The target was flavin reductase: MARQIDDARSFWGALGVRATGVAIITAKGESGPSGFLALSATHLAASPPTMTVSVSLTTSAYADIVSFGHFAINYLSKDALDVYERFTARDAPKGAERFTGLDYAAGETGAPVFAKTTGVLECKVEEIIERHGTALVLGTIVWAHDNEGAEPLIHFRGKLKD

The starting binder was a nanobody, numbered sequentially: QVQLVESGGGLVQPGGSLRLSCAASGISSSRYLMGWYRQAPGKQRELVARSGRVIVVSYADSVKGRFTISRDNDKSTVYLQMNSLKPEDTAVYYCNILVYDSEVDGAKESWGQGTQVTVSS

The predicted pose of the binder on its target:
Amino acid sequence: MARQIDDARSFWGALGVRATGVAIITAKGESGPSGFLALSATHLAASPPTMTVSVSLTTSAYADIVSFGHFAINYLSKDALDVYERFTARDAPKGAERFTGLDYAAGETGAPVFAKTTGVLECKVEEIIERHGTALVLGTIVWAHDNEGAEPLIHFRGKLKD
Amino acid sequence: QVQLVESGGGLVQPGGSLRLSCAASGISSSRYLMGWYRQAPGKQRELVARSGRVIVVSYADSVKGRFTISRDNDKSTVYLQMNSLKPEDTAVYYCNILVYDSEVDGAKESWGQGTQVTVSS
């Protein structure tokens, strides 16, 4: 049965019908690594190879994406619960300390690249469109990492899927 | 407390140019974005342009190719070069800053007092 969407709670409930690979968007900040969890990382076009990510203007990592001019899309693998919890737990460390003890290294662009991924797409910021207090960030893929055999961490109906 | 001081508004004929300036003081962090919004009578305030430290973040479609945002990071100052002005550009122009302290606190937004730009014969 169809329903109208009239608030944020019903919006997220309705969006739960899709299964989504969990991603961490990362950038190199002035004070160290920077990032946030995203469920919005998806392609725009193949030619040129372009990804989109949505991020609130008030998300702290957004300023680092703008200043760095690049970002990486780290599609988490099933064994990346430690990474996932660092970016979702209410009492997790803030800023660069969020990355302490996690397995990551600088990618080709300098963006943090996590080891526990199915793959990583390093993107150069192409364009940013601001709507509804949110930035739609367009990035051209400049480097790709593939961890063949890794199983994805999937978000479905408001939680991680087994 | 962040303070924003705007200058450069005024009356100009269609096809003319103006350069707006906005200097910020009292910024507690090196992580900030500056920009310009405008509000015409009877309309909602709209983004005109925003600049980061390295890249221009965005322009409104109606000003692309005519307006250029730029930033002097040493002076914490943002500029808006406004060329080929049209009567539709008549509005109060507001300087805006987003300052980023931490992910939990998000960004703190501050506004200037506004400067009038009038494009008329």
């Amino acid at each position: 049965m169809a329903r109208q969407i009239d608030d944020a709670r019903s919006f997220w409930g309705a969006l739960g019908v899709r299964a989504t690979g969990v991603a961490i968007i990362t950038a190199k900040g002035e004070s160290g690594p920077s990032g946030f969890l995203a469920l919005s990382a998806t392609h725009l076009a193949a030619s040129p190879p372009t990804m989109t990510v949505s991020v609130s203007l008030t998300t702290s990592a957004y300023a680092d994406i703008v200043s760095f001019g690049h970002f990486a899309i780290n599609y988490l693998s099933k064994d990346a619960l430690d990474v996932y919890e660092r970016f979702t737990a209410r009492d997790a460390p803030k800023g660069a300390e969020r990355f302490t003890g996690l397995d990551y290294a600088a990618g080709e662009t300098g963006a943090p690249v996590f080891a526990k991924t199915t793959g990583v797409l390093e993107c150069k910021v192409e364009e940013i469109i601001e709507r509804h207090g949110t930035a739609l960030v367009l990035g051209t893929i400049v480097w790709a990492h593939d961890n063949e055999g890794a199983e994805p961490l999937i978000h479905f109906r408001g939680k991680l899927k087994d | 407390q962040v303070q924003l001081v705007e200058s450069g508004g005024g009356l100009v004929q269609p096809g003319g140019s103006l350069r707006l300036s906005c200097a910020a003081s009292g910024i507690s962090s090196s992580r900030y974005l500056m920009g310009w919004y405008r509000q015409a009578p009877g309309k909602q305030r709209e983004l005109v342009a925003r600049s980061g430290r390295v890249i221009v973040v965005s322009y409104a479609d109606s000003v692309k190719g005519r307006f250029t945002i730029s930033r002097d990071n040493d002076k914490s100052t943002v500029y808006l070069q406004m060329n080929s002005l049209k009567p539709e550009d008549t509005a109060v122009y507001y300087c805006n800053i987003l300052v980023y302290d931490s992910e939990v606190d998000g960004a703190k937004e501050s506004w200037g007092q506004g400067t009038q730009v009038t494009v008329s014969s």

All structures and outcomes here came from computational prediction, and none was measured.

## Candidate 1

With threonine in place of the binder's Ser58, in CDR2, predicted binding came out stronger than for the starting design. Serine had only grazed the target's Ile128 and Glu130, whereas threonine hydrogen-bonded to the Ile128 backbone and rested against Glu130. Its methyl group may have steadied the hydroxyl beside this strand. This became the template, the best design so far and the base for further edits.

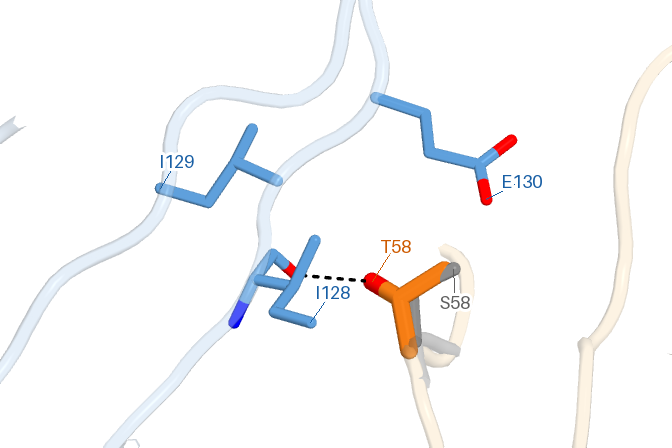
Threonine (orange) in place of Ser58 (gray), with target Ile128, Ile129 and Glu130 (blue). Throughout, dashed lines are the polar contacts of just the one model drawn; a bond that most other predictions lack is treated as absent in the text.

## Candidate 2

Next came tyrosine in place of Ser30 and phenylalanine in place of Leu33, both in CDR1. The predicted verdict was a severely impaired binder. Ser30 had hydrogen-bonded to target Glu30, and Leu33 had nestled against target Tyr62 and Val66. The rings may have been too bulky, but the complex could not be modelled reliably.

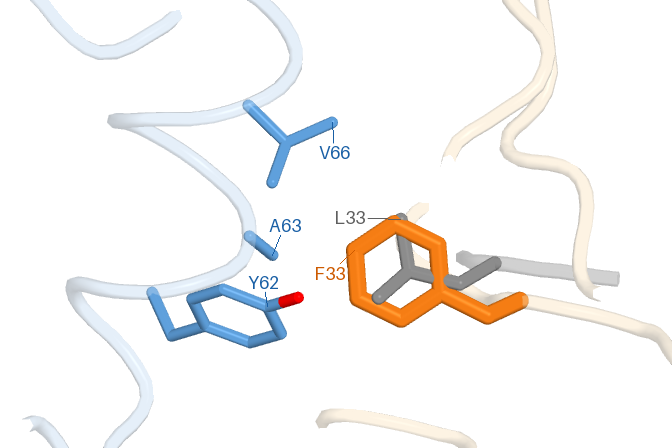
Phenylalanine in place of Leu33, with target Tyr62, Ala63 and Val66.

## Candidate 3

Histidine in place of CDR2's Val57, with isoleucine in place of CDR3's Tyr100, put predicted binding far below the template's. Val57 had covered the target's hydrophobic Val66 and Ile128, while Tyr100 had bonded to the backbone of target Leu57 and lain along the following residues. No trustworthy arrangement emerged, and neither edit could be blamed alone.

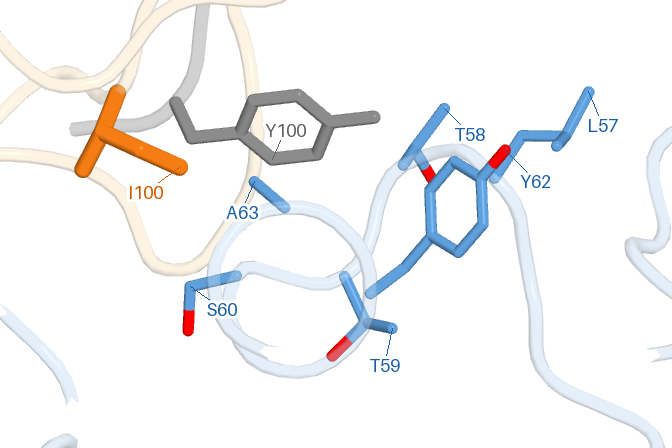
Isoleucine in place of Tyr100, with target Leu57 through Ser60, Tyr62 and Ala63.

## Candidate 4

With histidine in place of Arg50 and arginine in place of Val54, both in CDR2, the modelled nanobody seemed to bind far less strongly. Arg50 had formed a salt bridge with target Glu130, and Val54 had touched target Ser67. Shorter and mostly neutral, histidine probably could not keep that bridge, though the new geometry was uncertain.

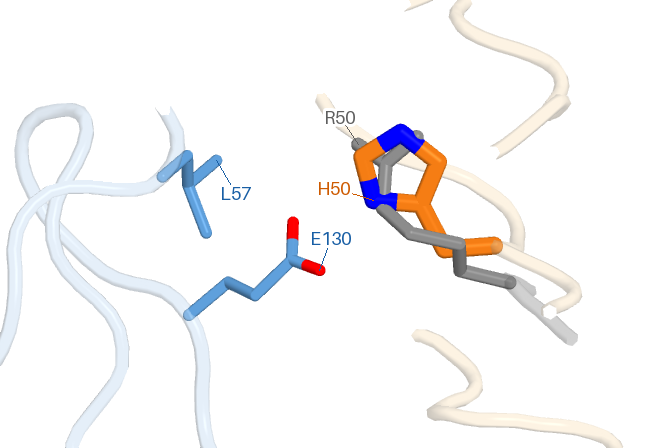
Histidine in place of Arg50, with target Leu57 and Glu130.

## Candidate 5

The mutant with threonine in place of both Val104 and Gly106, in CDR3, was expected to bind more avidly. Position 104, previously without a steady partner, now brushed target Lys94. Position 106 lost its backbone hydrogen bond to target Thr58, but binder Ala107 settled against that residue. The loop may have found a better seat, and both edits entered the template.

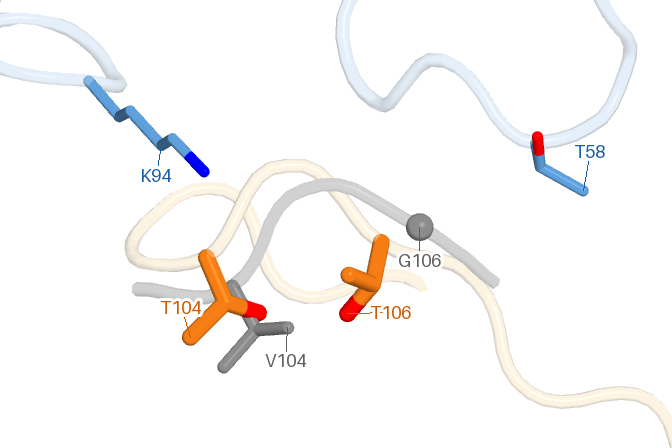
Threonines in place of Val104 and Gly106, with target Thr58 and Lys94.

## Candidate 6

Isoleucine in place of Val57 rendered the binder less sticky in the prediction. Both side chains met target Val66 and Ile128, and binder Ala107 even gained a backbone bond to target Thr58. The contacts left the decline unexplained, though space for an extra carbon may have been tight.

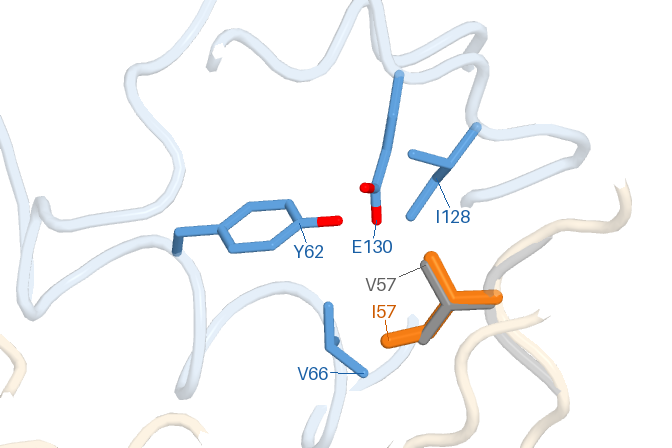
Isoleucine in place of Val57, with target Val66 and Ile128.

## Candidate 7

With glutamine in place of Asp105 and valine in place of Thr106, computed binding came out weaker than the template's. Aspartate had hydrogen-bonded to both the side chain and backbone of target Ser60. Glutamine kept only the former bond, while leaning on Ser60 and target Lys94. Valine, like threonine, skimmed target Thr58. The lost bond or charge may have mattered.

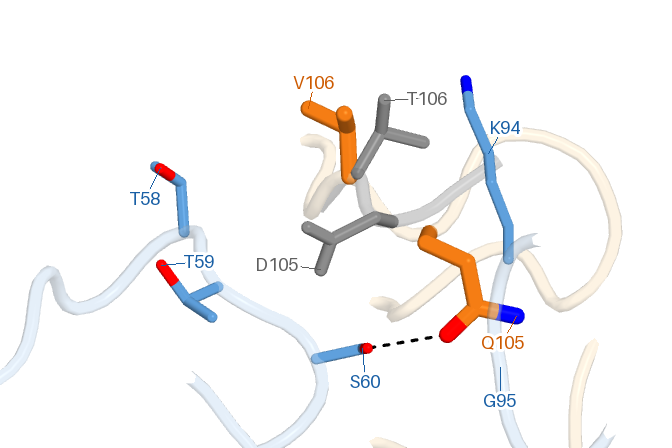
Glutamine in place of Asp105 and valine in place of Thr106, with target Thr58, Ser60 and Lys94.

## Candidate 8

For serine in place of Glu103 and leucine in place of Asp105, the predicted verdict was a greatly impaired binder. Serine lost a faint contact with target Lys94, while leucine lay against that lysine but made no hydrogen bonds to target Ser60. Removing two negative charges near a lysine plausibly added to the cost.

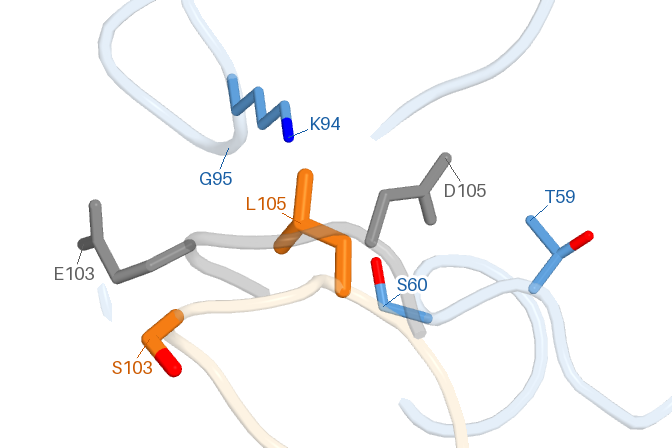
Serine in place of Glu103 and leucine in place of Asp105, with target Ser60 and Lys94.

## Candidate 9

The prediction placed isoleucine in place of Ser30, with valine in place of CDR2's Ile55, far below the template. Position 30 traded its hydrogen bond to target Glu30 for simple contact. Valine added a backbone bond with target Val66, but binder Thr58 and Lys64 lost their links to target Ile128 and Glu127, suggesting a shift away from that strand.

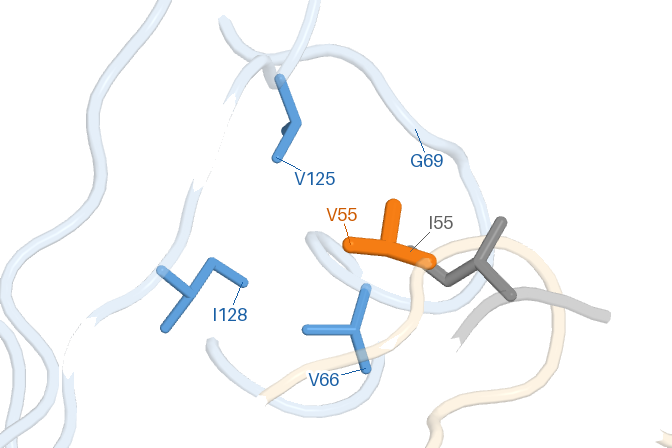
Valine in place of Ile55, with target Val66 and Val125.

## Candidate 10

With histidine alone in place of Asp105, the modelled variant seemed to bind less strongly. Histidine touched target Lys94 and Gly95 but held target Ser60 only backbone to backbone, and binder Ser30 lost its bond to target Glu30. A small, negative hydrogen-bond acceptor apparently suited position 105 better.

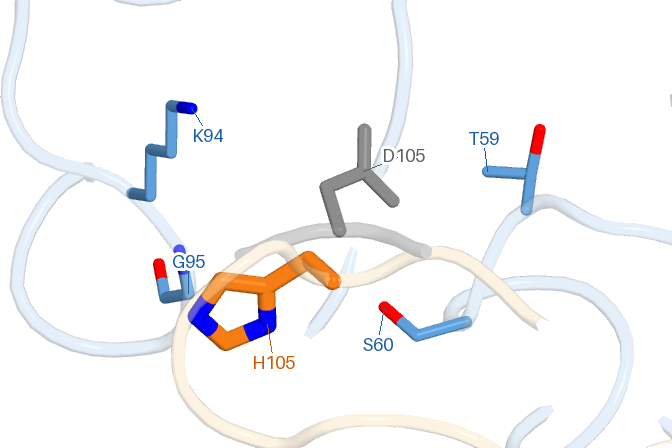
Histidine in place of Asp105, with target Ser60, Lys94 and Gly95.

## Candidate 11

The mutant with lysine in place of Val54 and valine in place of Ala107 was expected to bind more avidly. Lysine just reached target Ser67, where Val54 by now had no steady contact. Val107 kept alanine's contact with target Thr58, perhaps filling the space better. Contacts elsewhere came and went, leaving the cause unclear. Both edits were carried forward.

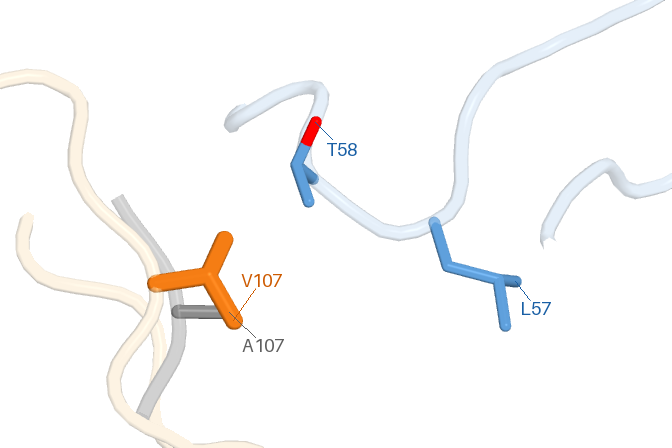
Valine in place of Ala107, with target Leu57 and Thr58.

## Candidate 12

Aspartate in place of Glu103 and isoleucine in place of Thr104 made the modelled binder less sticky. Both positions still only grazed target Lys94. The harm may have been indirect, since neighbouring Asp105 lost its snug fit against target Ser60 and a bond to the backbone of target Gly95.

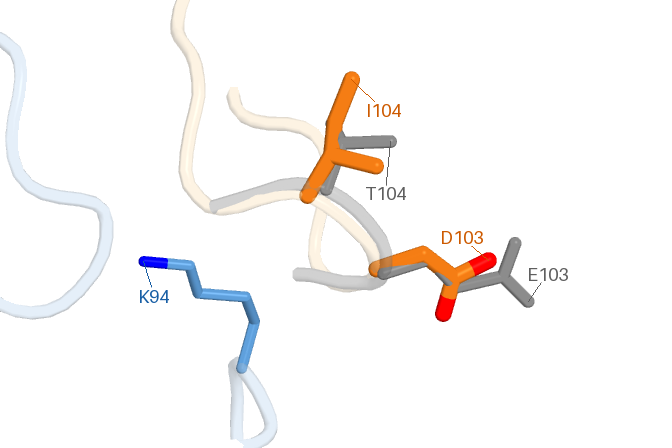
Aspartate in place of Glu103 and isoleucine in place of Thr104, with target Lys94.

## Candidate 13

With isoleucine in place of Val57 and alanine back in place of Val107, predicted binding came out weaker. Both positions kept their partners, and alanine added a backbone bond to target Thr58, but binder Asp61 lost its salt bridge to target Arg131. The result echoed the earlier isoleucine edit, though alanine may also have contributed.

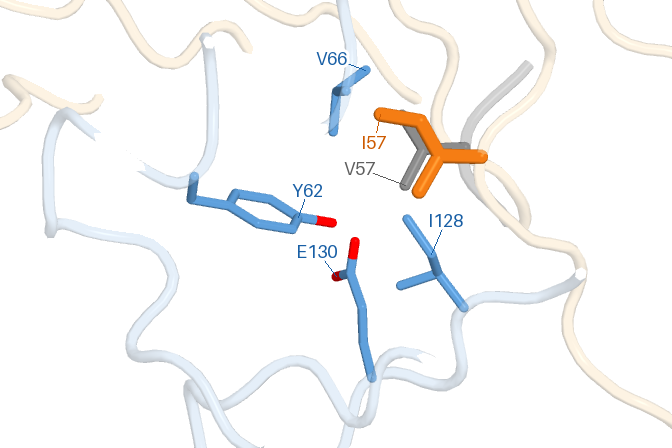
Isoleucine in place of Val57, with target Tyr62, Val66 and Ile128.

## Candidate 14

For threonine in place of Leu98, in CDR3, the computed verdict was an impaired binder. A light touch on target Leu57 disappeared, and binder Leu47 and Arg50 no longer pressed against target Glu130. Leucine's hydrophobic bulk may have helped position the binding face.

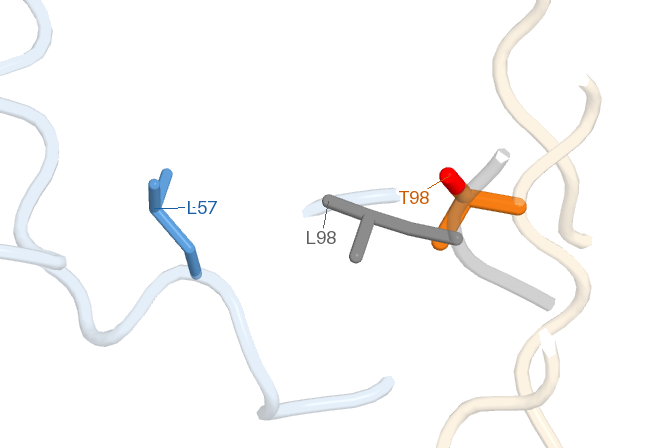
Threonine in place of Leu98, with target Leu57.

## Candidate 15

Asparagine in place of Ile55 and arginine in place of Glu103 lifted predicted binding above the template's. Asparagine loosened the contact with target Val66, and arginine, like glutamate, scarcely reached target Lys94. The gain perhaps arose elsewhere, as binder Lys64 regained its salt bridge to target Glu127 and binder Leu98 closed onto target Leu57. Both edits joined the template.

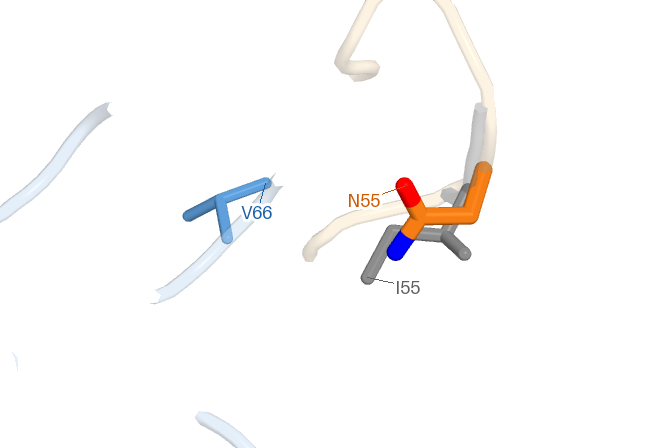
Asparagine in place of Ile55, with target Val66.

## Candidate 16

With valine in place of Tyr100 and aspartate in place of Thr106, the modelled variant seemed to bind more strongly. Valine kept contact with target Ser60 but gave up tyrosine's hold on target Leu57 and Ala63. Position 106, previously without a steady partner, formed a salt bridge with target Lys94. That charge pairing may have outweighed the losses, though neither edit was tested alone. Both were kept.

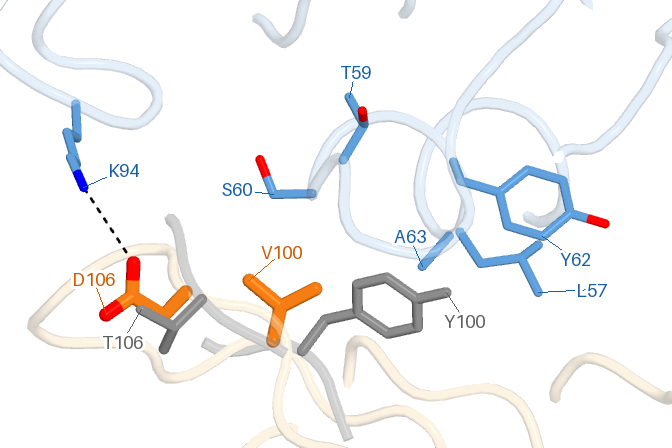
Valine in place of Tyr100 and aspartate in place of Thr106, with target Leu57, Ser60, Ala63 and Lys94.

## What the predictions favored

Candidate 16 was the best overall, with a confidently modelled interface and far better predicted binding than the starting design: QVQLVESGGGLVQPGGSLRLSCAASGISSSRYLMGWYRQAPGKQRELVARSGRKNVVTYADSVKGRFTISRDNDKSTVYLQMNSLKPEDTAVYYCNILVVDSRTDDVKESWGQGTQVTVSS

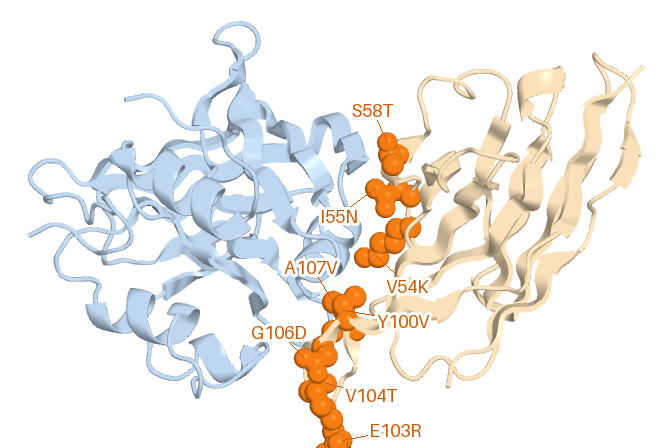
The final complex, with the target pale blue, the binder pale orange and changed side chains as orange spheres.

Along the target's strand, the predictions favored binder Thr58 bonding to the Ile128 backbone, and positive Arg50 and nonpolar Leu47 meeting Glu130. On the hydrophobic patch around target Val66, they favored the binder's modest aliphatic Leu33 and Val57. In CDR1, small polar Ser30 and positive Arg31 paired with target Glu30 and Asp64. In CDR3, aspartates at 105 and 106 engaged target Ser60, Gly95 and Lys94, while valines at 100 and 107 covered the target's Thr58 to Ser60 stretch.

The predictions argued against enlarging binder Val57, replacing Asp105 or shrinking Leu98 to threonine. On the evidence of paired edits only, they also disfavored bulkier residues at 30 and 33 and the loss of Arg50.